Engineer: The target is an addiction module antitoxin from Bradyrhizobium sp. CCGE-LA001, possibly just one domain: MIKIEYEPDELMVRYLEAVIYLRPDSSFADLHAVANNAHEAAGPVVDEDITLEKVVNWATEARRRIAWRNRTR

The starting antibody Fv is: VH: QVQLVQSGAEVKKPGASVKVSCKASGYDLDGDIIHWVRQAPGQRLEWMGWIFFGFGVAKYSQKFQGRVTITRDTSASTAYMELSSLRSEDTAVYYCAGTSPGSSSFPILDYWGQGTLVTVSS VL: DIQMTQSPSTLSASVGDRVTITCRASQSINDDLAWYQQKPGKAPKLLIYDADILESGVPSRFSGSGSGTEFTLTISSLQPDDFATYYCQQYYSTPWTFGQGTKVEIK

Predicted complex (target, then binder):
Amino acid sequence: MIKIEYEPDELMVRYLEAVIYLRPDSSFADLHAVANNAHEAAGPVVDEDITLEKVVNWATEARRRIAWRNRTR
Amino acid sequence: QVQLVQSGAEVKKPGASVKVSCKASGYDLDGDIIHWVRQAPGQRLEWMGWIFFGFGVAKYSQKFQGRVTITRDTSASTAYMELSSLRSEDTAVYYCAGTSPGSSSFPILDYWGQGTLVTVSS
Amino acid sequence: DIQMTQSPSTLSASVGDRVTITCRASQSINDDLAWYQQKPGKAPKLLIYDADILESGVPSRFSGSGSGTEFTLTISSLQPDDFATYYCQQYYSTPWTFGQGTKVEIK
């Protein structure tokens, strides 16, 4: 059996992808709050500092993944 | 192969609570979402909520808000669904379900547990 | 909430028949629709997602079509293994909802 170990940034991107999929019009401020709530709940795998810049980077990548999936329709 | 194995059938009285477990074997759930779906006898499937396993963050259907709690234990690769204030209408088979490991397609339910019958009777 | 309505509720068919099941959404769900097969006492099995994409390992006699509010599941030549109940599900917005099911019975 192979365990997939995700880097903290990858976990956040995957989580924000689900959040954005459910609410496509989420603002970066909304996603910053969401990321902070997840960071507070998460264990040692998440960076302690959740800056708006990190959220923008994570959310941008999450949106790229959603857009890529939608192109196969 | 992902295999989701659920806890056994339960018989409960109205007003009680039930906690159903869902153990993943052979797979790390940290980057994935587990959903809970129920089916009353002869009725349609009904989505209850999901949990992002890595952060332990859950979202619930408004119908069950206030009565359902979805949690997980990372060391056991196990998700839990607890339903409180049970009524006879809560008699159903309760399923956990998820997407393919490592996939970004979280709303698609392609792996299912075997189901757990919860019977609520006076 | 988005209501999903299937037709027919029950369908009697013979091995070899072409079977078509319809699913209607109360509002547009784009292509965010899945089809599941369920046999008595078993968990649902995913057949089709995103309206027309066949899940890995599902026989090619199954196909899906549609977008927006009207969707179909087609079984081109019914086999003995296909007698089951079929459900559509939308995942466009929460709560995700299922159709009432279509039972395909032997004639």

Where does it sit?

Analyst: Against the target's helical residues L11, R14, Y15, A18, Y21 and L22, reaching A38 and both termini. Numbering is sequential along each chain, and residues not marked heavy or light are the target's. All structures and binding changes here are computed, not measured.

Engineer: The first candidate has heavy G to D at position 26 and I to W at 33. The old residues only graze M1 and A18, respectively. Is that bad news for binding?

Analyst: No, predicted binding rises, making this the reference, the best so far. Heavy D26 meets M1 and hydrogen-bonds backbone to backbone with I2, while heavy W33 covers Y15 and A18. The larger ring plausibly fills spare room, though either replacement could be responsible.

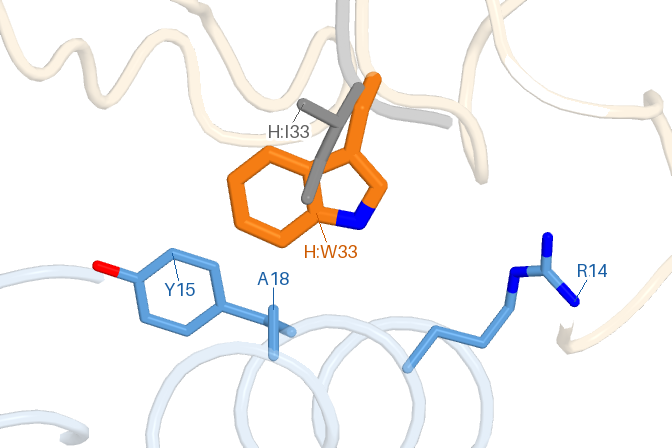
Heavy I to W at 33 near R14, Y15 and A18, with the old side chain gray, the new orange and target residues blue. Each close-up shows one of several predicted models, with close polar atoms joined by dashes; the text goes by what most predictions agree on, which may be fewer bonds.

Engineer: Heavy V to L at position 57, where valine rests on Y15. Is it predicted to bind more strongly?

Analyst: Yes, it appears to, and becomes the reference. Leucine keeps Y15 and reaches A38, probably burying more hydrophobic surface.

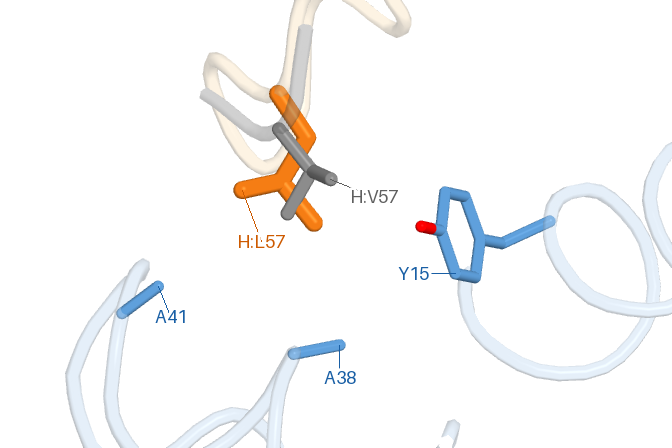
Heavy V to L at 57 near Y15, A38 and A41.

Engineer: Heavy S to Y at position 104, where serine brushes E17 and R65. Does it hold on as well?

Analyst: Just as well in the prediction, so the reference stays. Tyrosine only skims R69, apparently adding little.

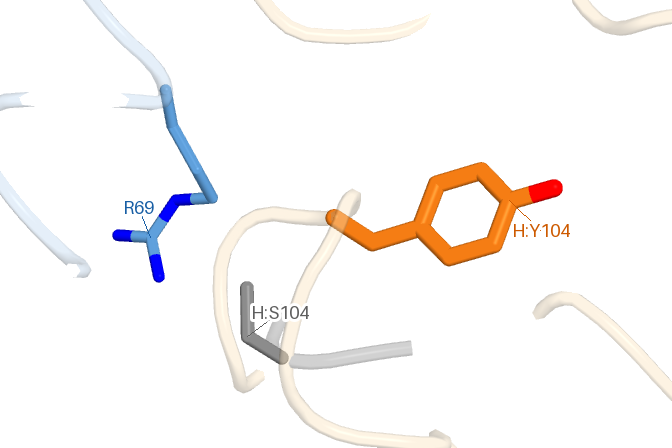
Heavy S to Y at 104 near R69, with the old binder laid onto the new pose.

Engineer: Heavy F to L at position 55, with light I to G at 53. The phenylalanine nestles among L11, M12, Y15, A38, A42 and V45; the isoleucine has no steady contact. How does this compare with the reference?

Analyst: Predicted binding is far worse. Leucine loses L11, M12 and A38, suggesting it underfills this hydrophobic pocket. The glycine makes no lasting contact but may contribute too.

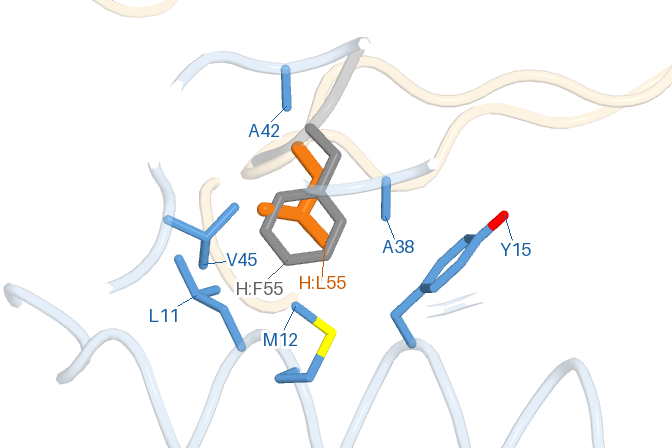
Heavy F to L at 55 amid L11, M12, Y15, A38, A42 and V45.

Engineer: Heavy G to V at position 31, whose backbone hydrogen-bonds to R14. Bad news?

Analyst: Yes, predicted binding suffers. The bond disappears and valine finds no steady partner. The loop may need glycine's small size or backbone freedom.

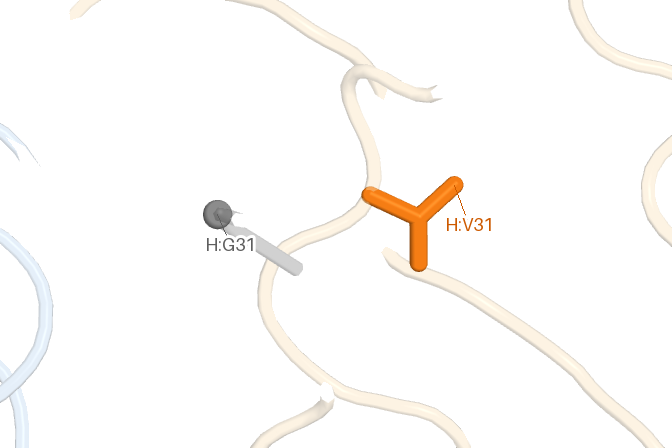
Heavy G to V at 31, with the old binder laid onto the new pose.

Engineer: Heavy D to W at position 26 and S to R at 104. The aspartate now just grazes M1 and I2, the serine E17 and R65. Is stronger binding expected?

Analyst: No, it appears comparable, and the reference stands. Tryptophan brushes M1, and arginine brushes E17 and R69 without a salt bridge. Both positions seem tolerant.

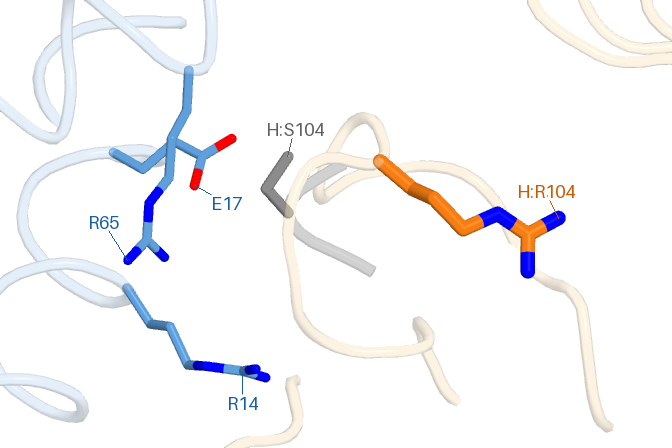
Heavy S to R at 104 near R14, E17 and R65.

Engineer: Heavy F to I at position 55, S to Y at 103 and F to L at 106. Heavy F55 fills its pocket, heavy S103 has no steady partner, and heavy F106 lies against A18, Y21 and L22. Does it hold on as well?

Analyst: No, far less well in the prediction. Isoleucine loses L11, M12 and V45, and neither other replacement finds stable contact. Losing the broad aromatic rings is the likely cost.

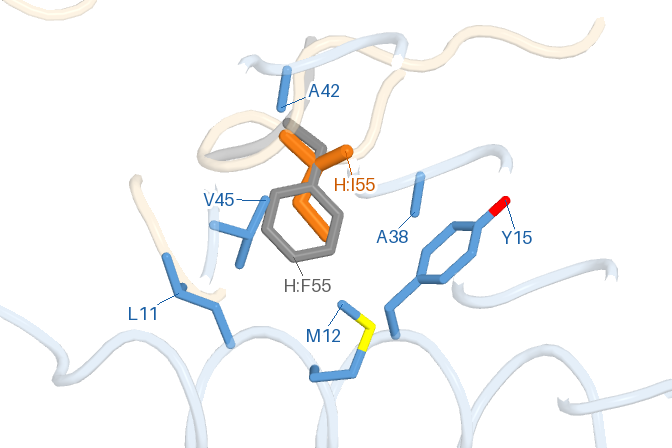
Heavy F to I at 55 amid L11, M12, Y15, A38, A42 and V45.

Engineer: Heavy D to R at position 26, D to E at 30 and S to P at 104. Heavy D30 leans on Y6; the others have those same glancing contacts. How does it compare?

Analyst: It is predicted to bind worse. Glutamate moves to L11, a poor match for a charge, while arginine and proline only skim the target. The contacts don't single out a cause.

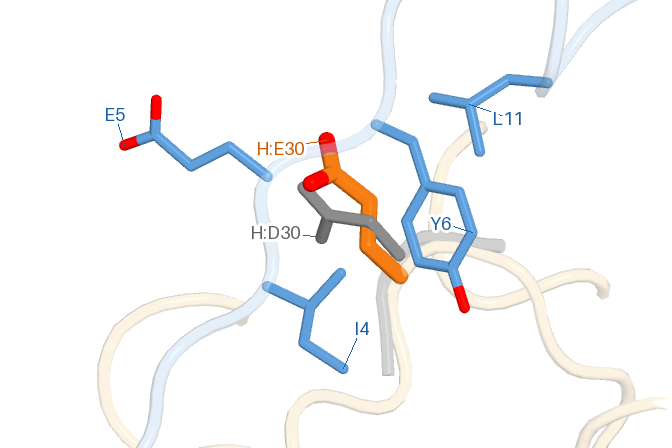
Heavy D to E at 30 near I4, E5, Y6 and L11.

Engineer: Heavy D to K at position 28 and S to Y at 104. The aspartate lies against K3 and I4; the serine brushes E17 and R65. Is that bad news?

Analyst: No, predicted binding improves, and this becomes the reference. Tyrosine settles against R65, while lysine only grazes I2. Tyrosine alone is neutral, which points to lysine or the combination, though lysine's contacts here don't explain it.

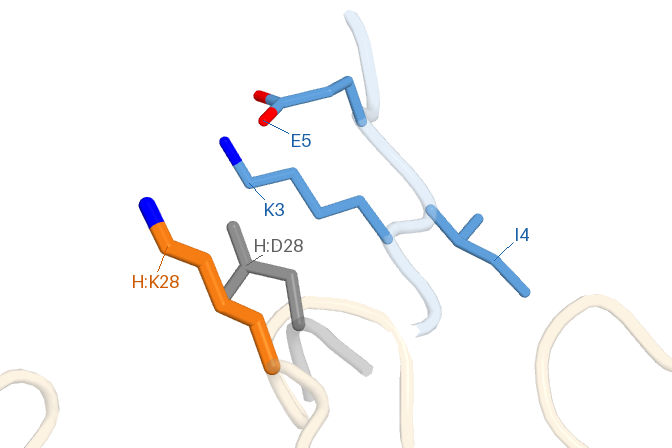
Heavy D to K at 28 near K3, I4 and E5.

Engineer: Heavy Y to V at position 27 and F to L at 52. The tyrosine brushes I2; the phenylalanine presses against L11, R14 and Y15. Is it predicted to bind more strongly?

Analyst: No, far more weakly, with no reliable placement on the target. Losing the ring at heavy 52 is a plausible cause, but new contacts can't be read.

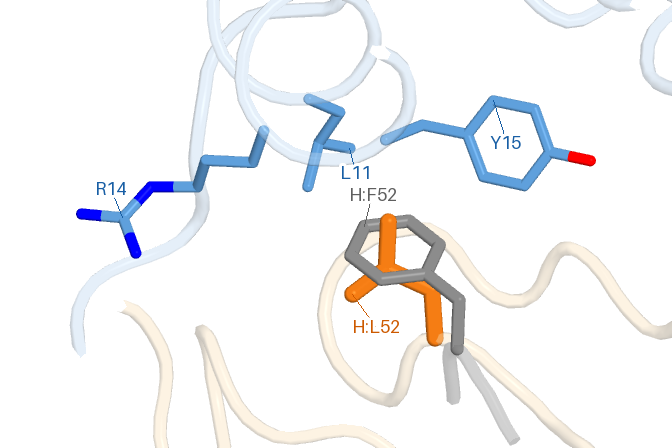
Heavy F to L at 52 near L11, R14 and Y15.

Engineer: Heavy D to T at position 30, light Y to M at 91 and light S to D at 93. Heavy D30 grazes Y6 and L11, light Y91 makes a backbone hydrogen bond to Y21, and light S93 has no steady contact. Does it hold on as well?

Analyst: Yes, even better in the prediction, so it is the new reference. Methionine keeps the bond, threonine skims I4, Y6 and L11, and aspartate brushes L22. Removing a charge near hydrophobic residues at heavy 30 may help, but no replacement is isolated.

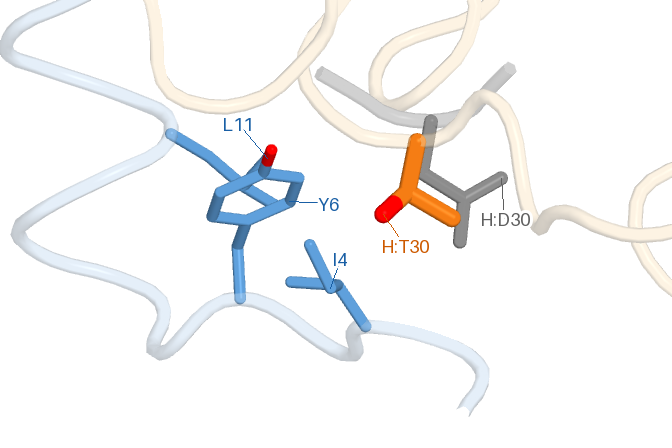
Heavy D to T at 30 near I4, Y6 and L11.

Engineer: Heavy G to L at position 31 and P to I at 107. Glycine's backbone bonds to R14, and proline rests on Y21. How does it compare?

Analyst: Modelled binding is far worse. Both contacts survive, and leucine adds Y6, E10 and L11, but heavy D32 loses its salt bridge with R14. Bulk may disturb that pairing, and losing proline may loosen its loop.

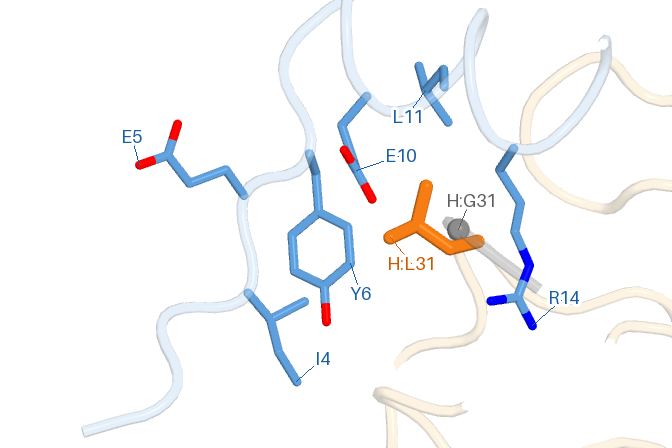
Heavy G to L at 31 near Y6, E10, L11 and R14.

Engineer: Heavy D to G at position 26, D to Y at 32 and P to V at 101. The old residues respectively touch M1, pair with R14 and graze Y6. Bad news?

Analyst: Yes, predicted binding drops. Tyrosine hydrogen-bonds to Y6, probably a poor trade for the salt bridge. Glycine and valine also make less contact.

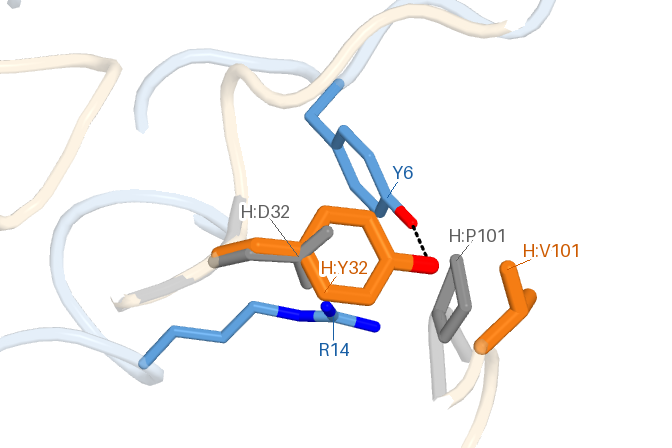
Heavy D to Y at 32 and P to V at 101 near Y6 and R14.

Engineer: Heavy G to E at position 31, heavy F to G at 106 and light D to E at 31. Glycine bonds to R14; phenylalanine covers A18 and Y21, its backbone bonding to R69; aspartate pairs with R73. Is stronger binding expected?

Analyst: No, it appears far weaker, and the modelled arrangement is unreliable. Crowding heavy 31 and removing the ring are both suspects.

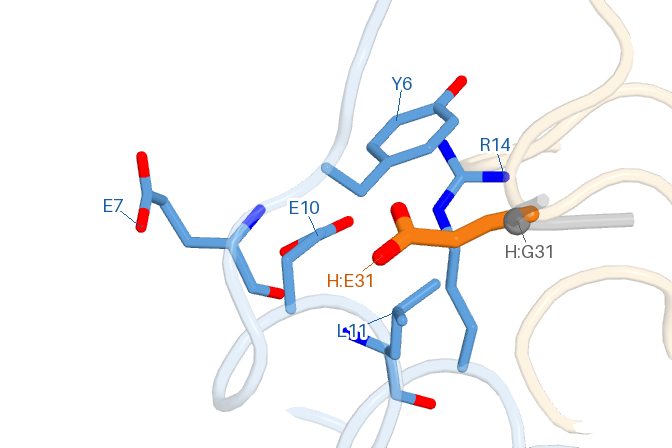
Heavy G to E at 31 near Y6, E7, E10, L11 and R14, with the variant laid onto the earlier pose.

Engineer: Heavy K to D at position 28, W to A at 33 and L to F at 57. Lysine now forms a salt bridge with E5, tryptophan covers Y15 and A18, and leucine meets Y15 and A38. Does it hold on as well?

Analyst: No, the predicted hold is far weaker, and the binder shifts. Phenylalanine adds N37 and A41, and aspartate meets K3 and I4, but that apparently can't offset losing the salt bridge and tryptophan's contacts.

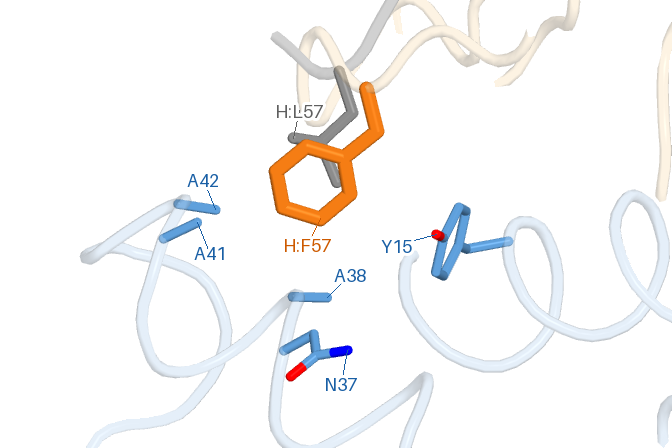
Heavy L to F at 57 near Y15, N37, A38, A41 and A42.

Engineer: Heavy S to I at position 105, heavy F to P at 106 and light D to H at 32. Serine grazes R69, phenylalanine engages A18, Y21 and R69, and aspartate brushes Y21. How does it compare?

Analyst: It is expected to bind worse. Histidine and proline touch Y21, and isoleucine skims R69. Proline gives up A18 and the backbone bond to R69, a likely cost.

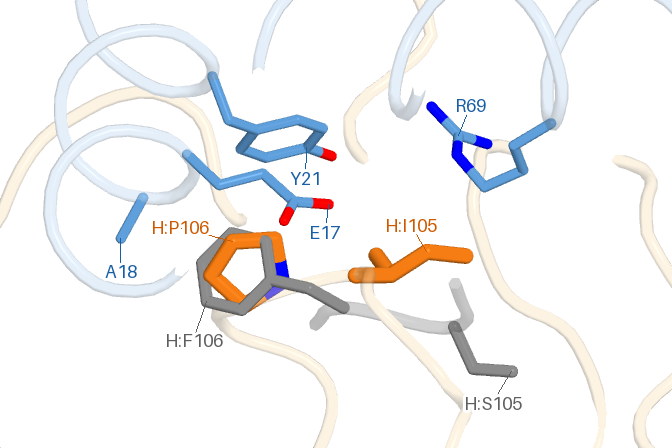
Heavy F to P at 106 and S to I at 105 near E17, A18, Y21 and R69.

Engineer: Heavy W to G at position 33 and G to K at 102. Tryptophan covers Y15 and A18, and glycine's backbone bonds to Y6. Is that bad news?

Analyst: Yes, predicted binding falls sharply. Neither replacement keeps steady contact, and heavy G31 loses its bond to R14. Removing tryptophan probably leaves a cavity, though lysine may share the blame.

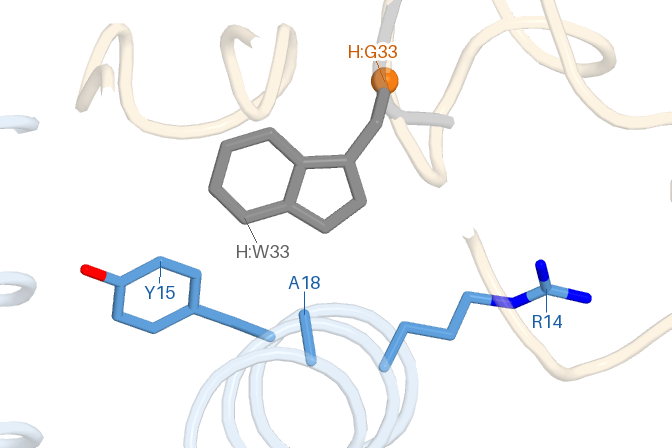
Heavy W to G at 33 near R14, Y15 and A18.

Engineer: Light D to I at position 50 and W to M at 96. Aspartate pairs with R69 and has a backbone hydrogen bond with R73; tryptophan rests on L22. Is it predicted to bind more strongly?

Analyst: No, more weakly. Isoleucine touches both arginines but cannot balance their charge, and methionine only grazes L22. Either loss could matter.

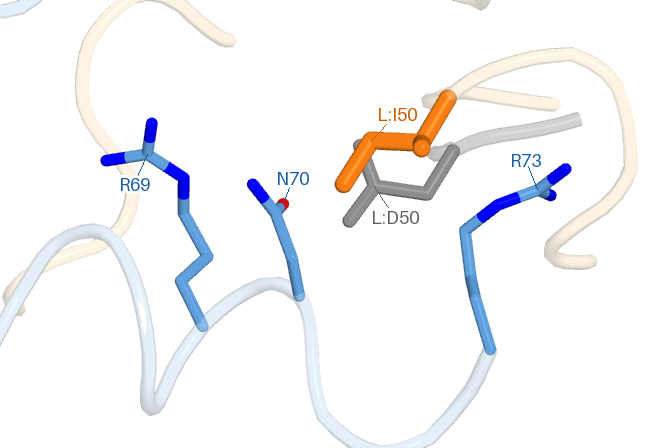
Light D to I at 50 near R69, N70 and R73.

Engineer: Which design comes out best?

Analyst: The one carrying heavy D26, K28, T30, W33, L57 and Y104 with light M91 and D93. It has a confidently modelled interface and is predicted to bind far better than the start: VH: QVQLVQSGAEVKKPGASVKVSCKASDYKLTGDWIHWVRQAPGQRLEWMGWIFFGFGLAKYSQKFQGRVTITRDTSASTAYMELSSLRSEDTAVYYCAGTSPGSYSFPILDYWGQGTLVTVSS VL: DIQMTQSPSTLSASVGDRVTITCRASQSINDDLAWYQQKPGKAPKLLIYDADILESGVPSRFSGSGSGTEFTLTISSLQPDDFATYYCQQMYDTPWTFGQGTKVEIK

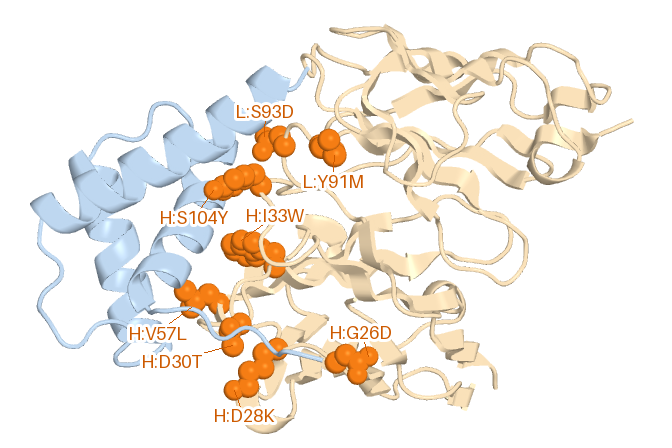
The final complex, target pale blue and binder pale orange, with side chains that differ from the start as orange spheres.

Engineer: What does this target want from a binder?

Analyst: The predictions favor aromatic rings at heavy 33, 52, 55 and 106, covering the surface from L11 to Y21 and the pocket by A38 and A42, with leucine at heavy 57. They favor complementary charges: heavy D32 for R14, heavy K28 for E5, and light D50 and D31 for R69 and R73. Heavy 26 and 104 look more forgiving. Much of this is inferred from combined replacements, but the predictions argue against shrinking those rings, giving up the salt bridges or adding bulk at heavy G31.